# Mutating a nanobody against a bacterial HicB family protein

Target, a HicB family protein: MSYLKYKGYLGTIEPDLETGELFGKLAFIRDLITYEAETLKALEKAFQESVDGYLESCAELGKSPDQPFKGTFNVRISPELHRKAVLASSNSLNAFVSDAIQEKLMRLGA

Starting nanobody (both chains numbered sequentially, with no antibody scheme): QVQLVESGGGLVQAEGSLRLSCLVSGDYSRYGTGGWYRQAPGKQREFVARINFNGGTSYADSVRGRFTISKDNSKKTLYLQMGSLQPEDTAVYYCRLLSYTIYWGQGTQVTVSS

In silico complex, binder last:
């Protein structure tokens, strides 16, 4: 999955088959910010302008902008894995999980 | 759920004016992209105007300087002010909202007589 990237935000790229245009939205945040354009080059510009406009709008309203990947997320795992992870943690469960994710990503070449 | 209902179409003499309205019902995001498209008989639907959430606008070359897109977030309404209308502007005009997904209205007929 390819994303547009700008100032820490990710943007989707989707075709509109009815109009022949391209569109997208800022991904992995709750606020819904969209953009569209006729070409990929124009879409990238529209995406960057949308990020800048979103940040400006938030500042004017005194609102903290939503950000993707805050480092906090919920998962469900088996009780057995939960128990083993807690017992194996030497300094913190957060650190253990972070290390495990990093190791998995390294194995996938990420 | 989002629904779009256009109004304000009709028959008008050449060089006349009309104002189209598009009422958005349901969940409305102020960060969405609004637009107007039109389709004349036997032709493909074409872009007319777009307004992004921060108020920036774009227009098709054929309507630039004659048409103005605007919005009122408090009324959840998109507008298209059409001036200096010509017979070539005759079409069904569709409101479009790019929000959670792409939403289209059912269209309103605009007929410009010479």
């Amino acid at each position: 999955m390819s994303y547009l990237k700008y100032k820490g935000y990710l943007g989707t790229i989707e075709p509109d088959l009815e109009t022949g245009e391209l569109f997208g939205k800022l991904a992995f945040i709750r606020d819904l910010i969209t953009y569209e354009a006729e070409t990929l080059k124009a879409l990238e510009k529209a995406f960057q302008e949308s990020v800048d406009g979103y940040l400006e709008s938030c500042a004017e309203l005194g609102k903290s902008p939503d950000q993707p990947f805050k480092g906090t997320f919920n998962v469900r795992i088996s009780p057995e894995l939960h128990r083993k992870a807690v017992l194996a943690s030497s300094n913190s469960l957060n650190a253990f999980v972070s290390d495990a994710i990093q190791e998995k990503l390294m194995r996938l070449g990420a | 759920q989002v629904q779009l209902v256009e109004s304000g179409g009709g028959l008008v003499q050449a060089e006349g004016s009309l104002r189209l309205s598009c009422l958005v019902s349901g969940d409305y995001s102020r960060y969405g992209t609004g637009g107007w498209y039109r389709q004349a008989p036997g032709k493909q639907r074409e872009f007319v105007a777009r307004i992004n959430f921060n108020g920036g606008t774009s227009y098709a070359d054929s309507v630039r300087g004659r048409f103005t897109i605007s919005k009122d977030n408090s009324k959840k309404t998109l507008y298209l002010q059409m001036g200096s209308l010509q017979p070539e502007d005759t079409a069904v005009y569709y409101c479009r909202l790019l929000s959670y997904t792409i939403y289209w209205g059912q269209g309103t007929q605009v007929t410009v007589s010479s």

All structures and outcomes here are computed predictions, and none has been confirmed by experiment.

## CDR1 and the target's strand

Trial 1 was Y31W, and the predicted association with the target seemed to hold. Binder Y31 had rested against target D31, I33 and Y54 and formed a backbone hydrogen bond with target T34. The tryptophan only grazed target L32, and binder T33 lost backbone hydrogen bonds too. The contacts did not explain why this cost so little. The start remained the parent.

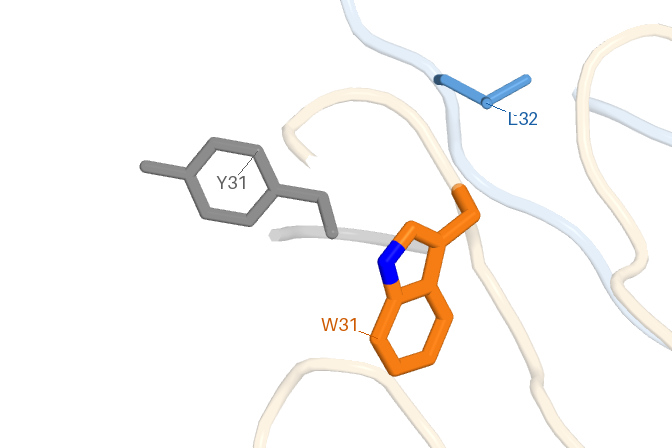
Y31W near target L32, with the old binder laid onto the new pose; close-ups show old side chains in gray, new ones in orange and target residues in blue. Each close-up shows one of several predicted models, with close polar atoms joined by dashes; the text follows the consensus of the predictions, so the two can differ.

Following Y31W+T33V+S58R in trial 2, the target was predicted to be bound better than by the parent. This time W31 kept the tyrosine's contacts and also reached target K63. V33 gave up threonine's hydroxyl but retained a backbone hydrogen bond to target T34 and lay against T34, Y35 and E36, as suits a strand-favoring side chain. Binder R58 and R50 both gained salt bridges to target E38. No single mutation could be credited, and all three entered the parent.

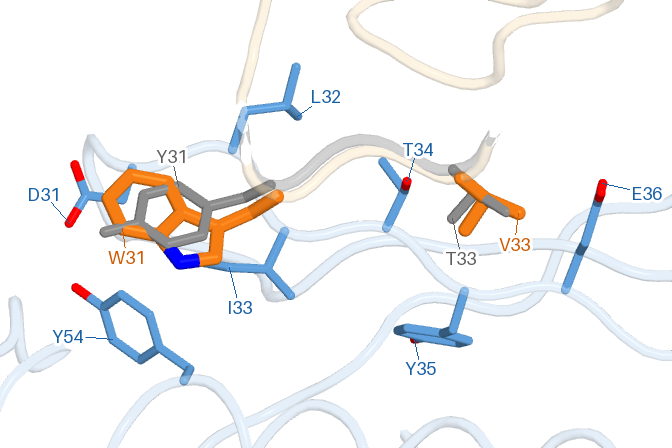
Y31W and T33V with target D31, L32, I33, T34, Y35, E36 and Y54.

Trial 3, G32N, came out worse than the parent in the prediction. Binder G32 had only brushed target L32 and T34. Asparagine added a hydrogen bond to the backbone of target L32, and binder R30 settled against target L61. Since these gains did not help, the position may need glycine's small size or backbone freedom.

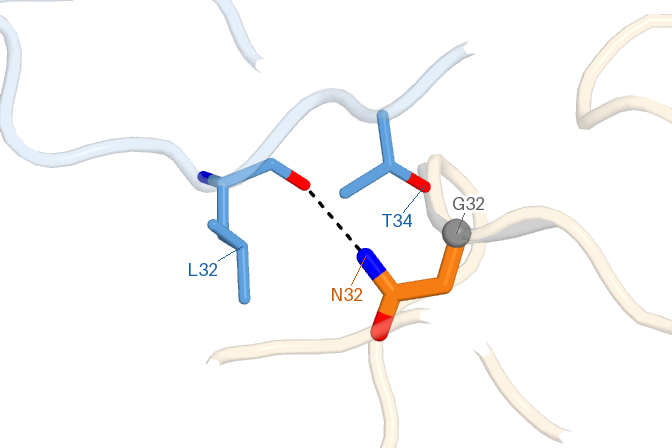
G32N beside target L32 and T34.

## Around the acidic patch and the helix

In trial 4, R96Y+Y100W yielded a binder predicted to grip far less firmly than the parent. No reliable complex emerged. In the parent's CDR3, R96 formed salt bridges with target D16 and E36, while Y100 leaned on target L32. Losing the positive charge was a plausible cause, though the bulkier W100 could have contributed.

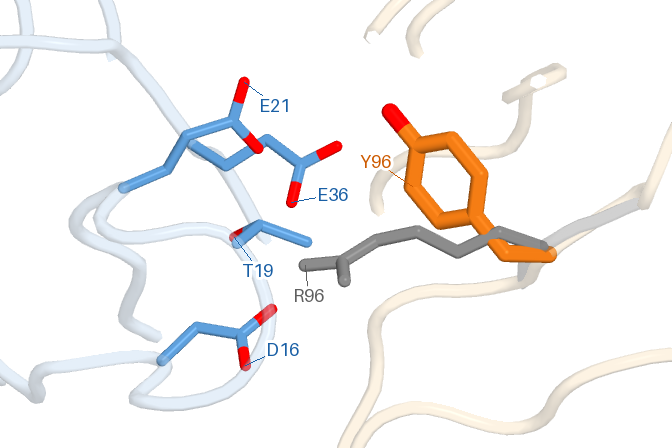
R96Y laid onto the earlier design's pose, with target D16, T19, E21 and E36.

For predicted binding, F53Y in trial 5 was detrimental. F53, in CDR2, had nestled against target I33 and the helix residues S50, G53 and Y54. Tyrosine kept the helix contacts and hydrogen-bonded to the backbone of target G53, but lost I33. The hydroxyl probably shifted the ring away from a more useful nonpolar contact.

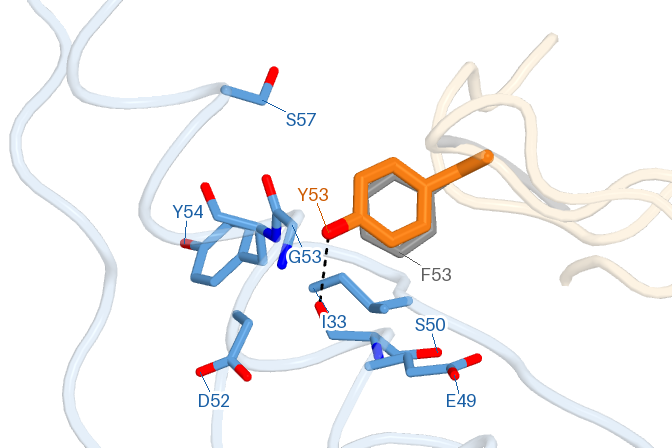
F53Y among target I33, E49, S50, D52, G53, Y54 and S57.

With R30P+G32L+R58Y in trial 6, the predicted association deteriorated sharply. The binder could not be placed with confidence. R30 had only skimmed target L61, but proline restricts the backbone, leucine added bulk at binder position 32, and tyrosine could not replace the R58 salt bridge to target E38. Any of these might have mattered.

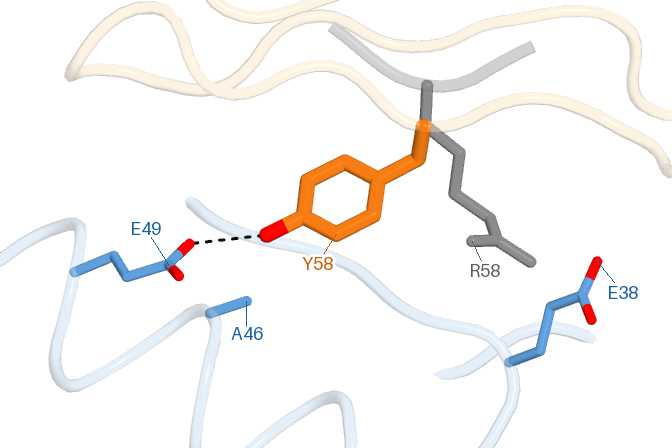
R58Y with target E38, A46 and E49.

Following S29G+W31Y in trial 7, the target was expected to be bound about as well as by the parent. Glycine lost S29's contact with target L32, including a hydrogen bond to its backbone. Y31 touched that leucine and kept the tryptophan's contacts except target K63, while binder R30 met target L61. Together with trial 1, this suggested that either aromatic could serve at binder position 31. The parent kept S29 and W31.

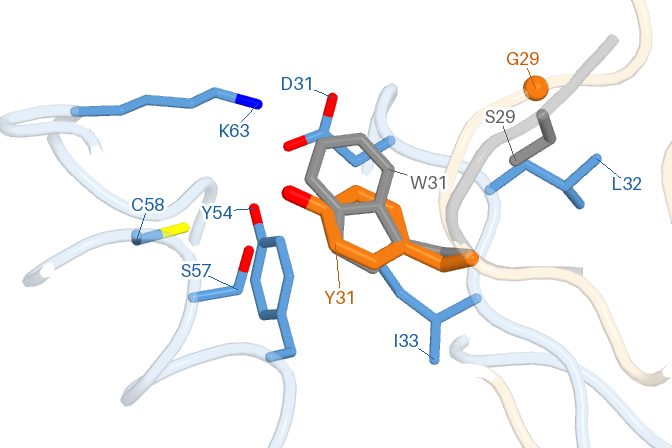
W31Y and S29G with target D31, L32, I33, Y54, S57, C58 and K63.

Trial 8, N54I+G56V, was predicted to bind better than the parent. Binder N54 had hardly reached target E49 and G53, whereas isoleucine sat against both. V56 lightly touched E49, where the glycine had made no lasting contact. A helix glycine leaves an exposed patch that a nonpolar side chain can cover, so I54 was a plausible contributor, although it was not tested alone. Both mutations were carried forward.

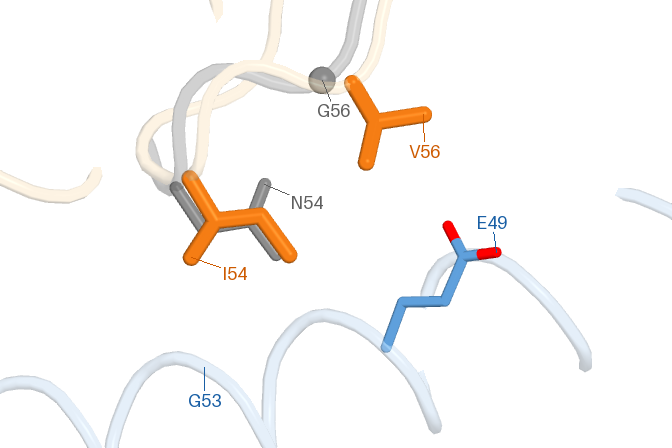
N54I and G56V beside target E49 and G53.

## CDR3 and its neighbors

In trial 9, S99W yielded a binder with a weaker predicted grip than the parent's. Binder S99 had made only glancing contact with target L32 and T34. Tryptophan pressed against L32, and binder W31 and V33 gained contact with target S57 and T34, respectively. However, binder S29 lost its hydrogen bond to the target L32 backbone. The large ring may have disturbed CDR1's fit.

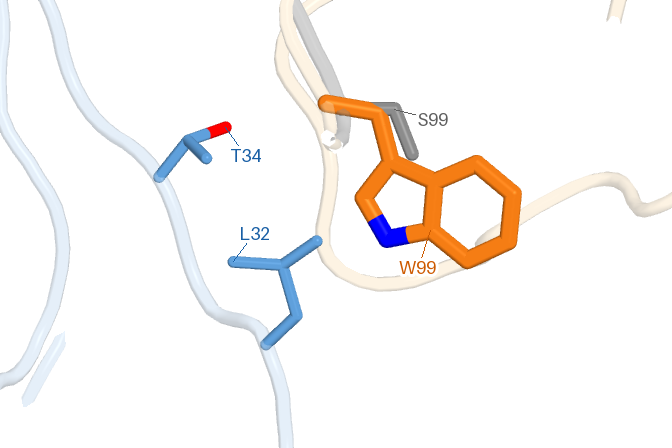
S99W beside target L32 and T34.

R58I+R96Q, in trial 10, was highly detrimental to predicted binding. I58 lost the salt bridge to target E38, and Q96 barely reached target D16 and E36. Binder V33 also slipped off E36, although R30 gained contact with target L61. Glutamine is polar but neutral, so the result suggested that this acidic surface needed positive charge, without separating the roles of the two arginines.

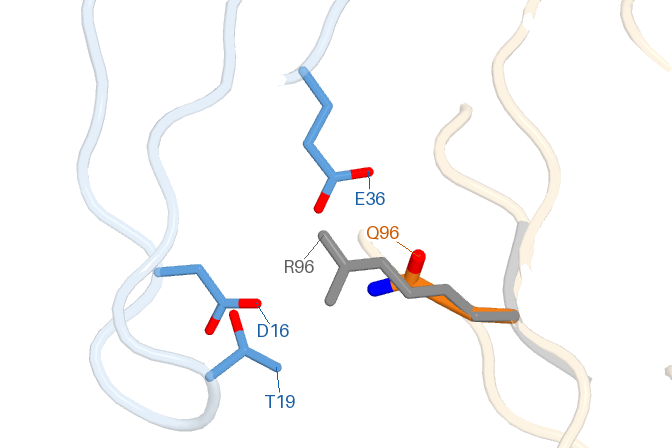
R96Q with target D16, T19 and E36.

With G32Y in trial 11, the predicted association seemed to deteriorate greatly. No dependable binding arrangement was found. The parent's glycine only just touched target T34, but it lay between W31 and V33, both hydrogen-bonded to that residue. As with asparagine, a side chain here probably crowded or distorted this stretch of CDR1.

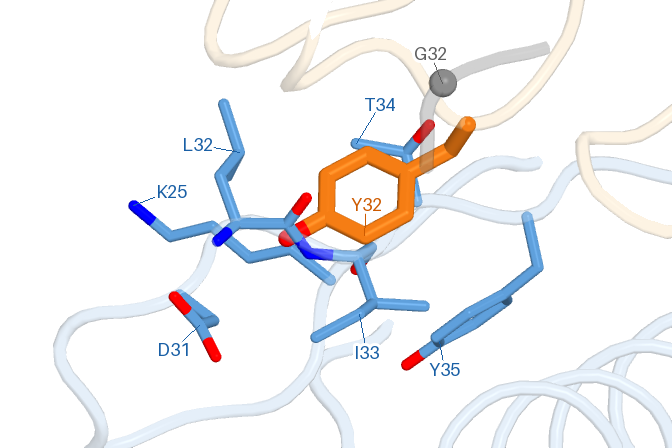
G32Y laid onto the earlier design's pose, with target K25, D31, L32, I33, T34 and Y35.

Following L98V in trial 12, the target was predicted to be bound about as well as by the parent. Valine kept the contacts with target F23 and T34 and the backbone hydrogen bond to T34, but fell short of E36. Elsewhere, binder V33 and Y37 lost packing against target E36 and E21, while R30 and W31 gained it against target L61 and S57. A shorter nonpolar side chain apparently sufficed, but the parent retained L98.

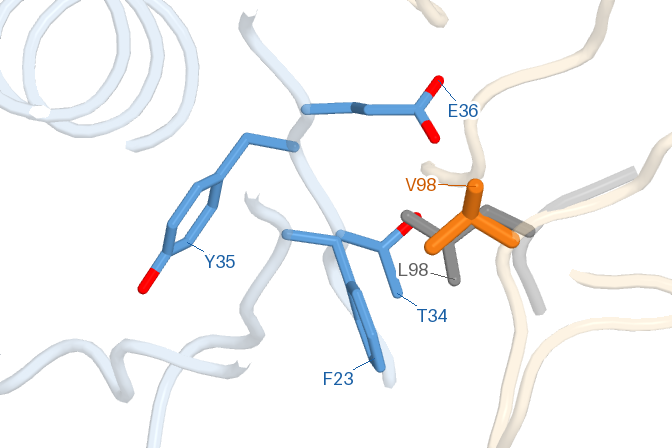
L98V with target F23, T34, Y35 and E36.

Trial 13, R96G, was computed to be far worse than the parent. Removing the side chain eliminated the salt bridges to target D16 and E36, and no trustworthy complex remained. This single mutation isolated the importance of R96. Its charge was the likely reason, consistent with the tyrosine and glutamine variants, although glycine could also have loosened the loop.

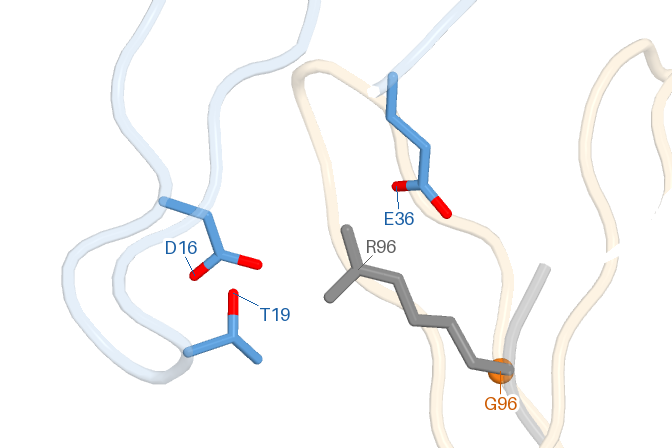
R96G laid onto the earlier design's pose, with target D16, T19 and E36.

In trial 14, R30S+R96P+L98I yielded a binder expected to hold the target far less firmly. Its placement was too uncertain to read contacts from. In the parent, R30 had grazed target L61, and L98 had covered target F23, T34 and E36. Losing R96 and its salt bridges could account for the result by itself, so little was learned about S30 or I98.

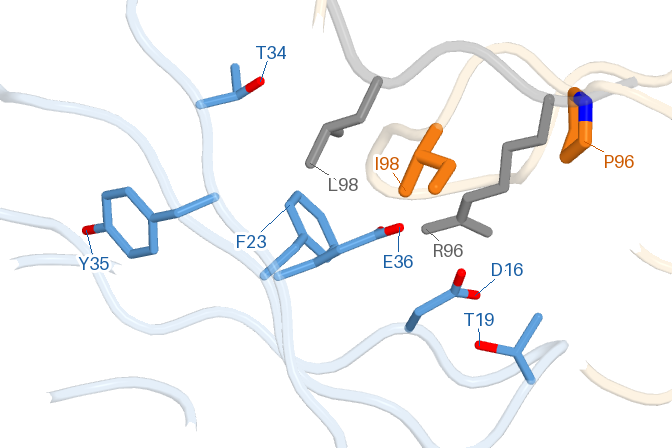
L98I and R96P laid onto the earlier design's pose, with target D16, T19, F23, T34, Y35 and E36.

For predicted binding, S99D in trial 15 was beneficial. Like serine, aspartate only brushed target L32 and T34. The new contacts were in CDR1, where R30 rested on target L61 and W31 on target L32. The effect may have been indirect, but the contacts did not really explain it, since R30 had made the same gain in weaker variants. D99 joined the parent.

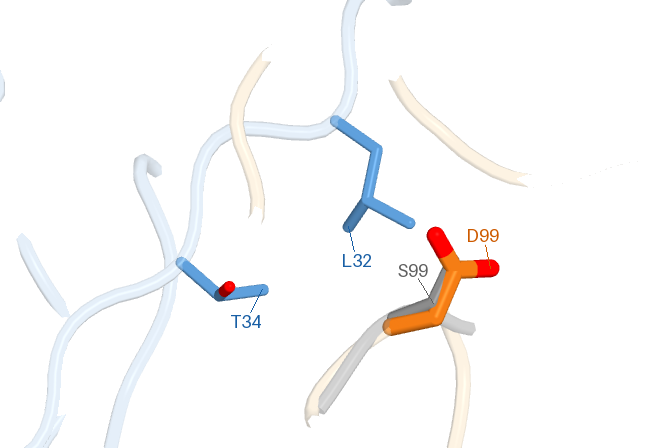
S99D beside target L32 and T34.

## Nonpolar contacts across the loops

With I54L+I102V in trial 16, the predicted association seemed to deteriorate. L54 still lay against target E49 and G53. Binder I102 had covered target D16 and F23, but the shorter valine lost F23 and scarcely touched D16. That pointed to position 102, though leucine's different shape could also have mattered.

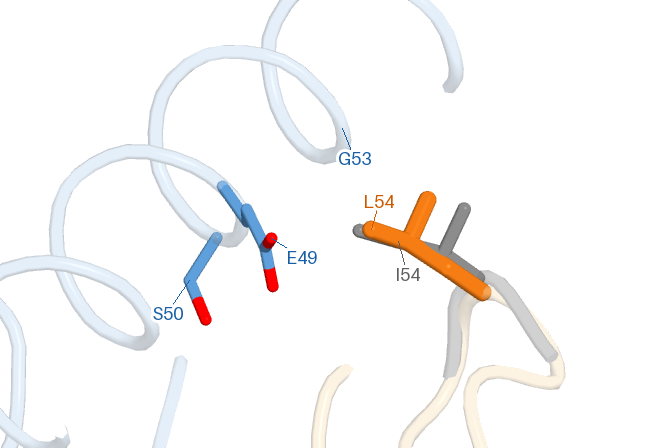
I54L with target E49, S50 and G53.

Following W31I+Y100F in trial 17, the target was predicted to be bound far worse than by the parent. W31 had touched target D31, L32, I33, Y54 and K63 and hydrogen-bonded with T34 and S57. Isoleucine made no stable contact, and F100 held only loosely to target L32, where tyrosine had packed. Binder S29, R30 and I54 lost contacts too. Removing the broad aromatic ring at position 31 was the likelier cause, but it was not isolated.

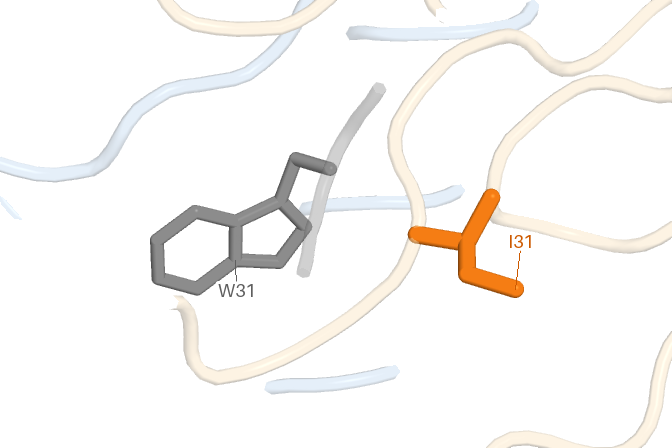
W31I, with the old binder laid onto the new pose and no target residue close enough to draw.

Trial 18, R30S+I54M+R58N, came out worse than the parent in the prediction. S30 lost target L61, and the more flexible M54 kept target G53 but lost E49. R58 had no persistent target contact in this parent, and neither did N58. Binder F47 gained contact with target E38, which apparently did not offset the losses.

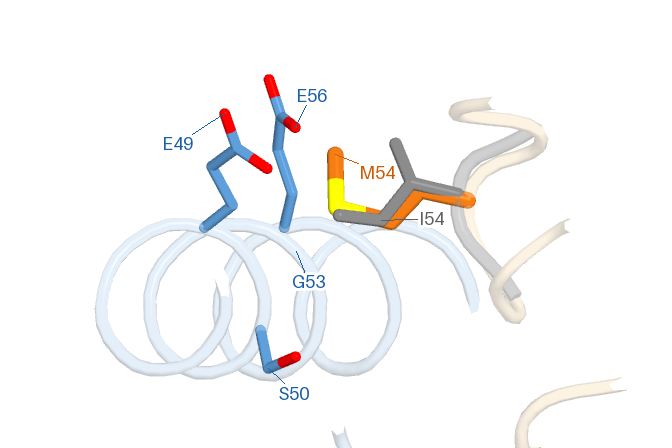
I54M with target E49, S50, G53 and E56.

## What the target wants from a binder

The best design came from trial 15 and carried Y31W+T33V+N54I+G56V+S58R+S99D. It was predicted to bind far better than the start, with a confidently modelled interface.

Its sequence: QVQLVESGGGLVQAEGSLRLSCLVSGDYSRWGVGGWYRQAPGKQREFVARINFIGVTRYADSVRGRFTISKDNSKKTLYLQMGSLQPEDTAVYYCRLLDYTIYWGQGTQVTVSS

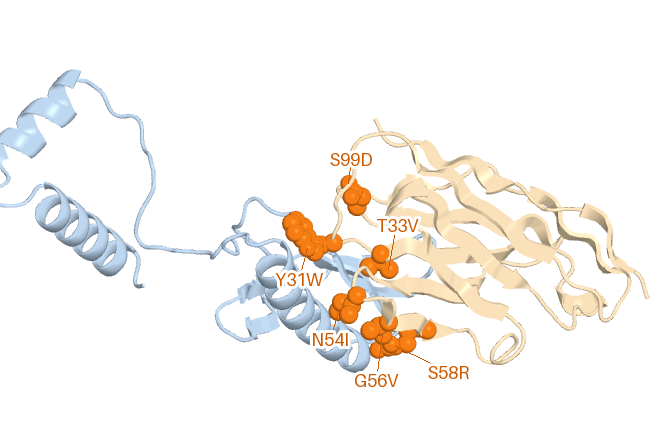
The whole final complex, with the target in pale blue, the binder in pale orange and side chains that differ from the start as orange spheres.

The predictions favored positive charge facing the target's acidic residues. Binder R96 paired with target D16 and E36, and every variant replacing it fared far worse. Binder R50, never mutated, paired with target E21, E36 and E38. The case for R58 was weaker, as its salt bridge did not persist.

Along the target strand, binder positions 31, 33 and 98 made backbone hydrogen bonds with target T34. The favored side chains were tryptophan or tyrosine at 31, glycine at 32, valine at 33 (introduced with other mutations) and leucine or valine at 98. On the target helix, the predictions preferred binder F53 to tyrosine and supported I54, while binder I102 appeared useful over target F23. Aspartate suited binder position 99, for unclear reasons. Framework Y37 and W104 hydrogen-bonded to target E21 and E18, respectively, but were not varied.

The changes to avoid, by these predictions, were removing the charge at binder position 96, adding a side chain at 32, a hydroxyl at 53 or bulk at 99, and probably losing the aromatic ring at 31.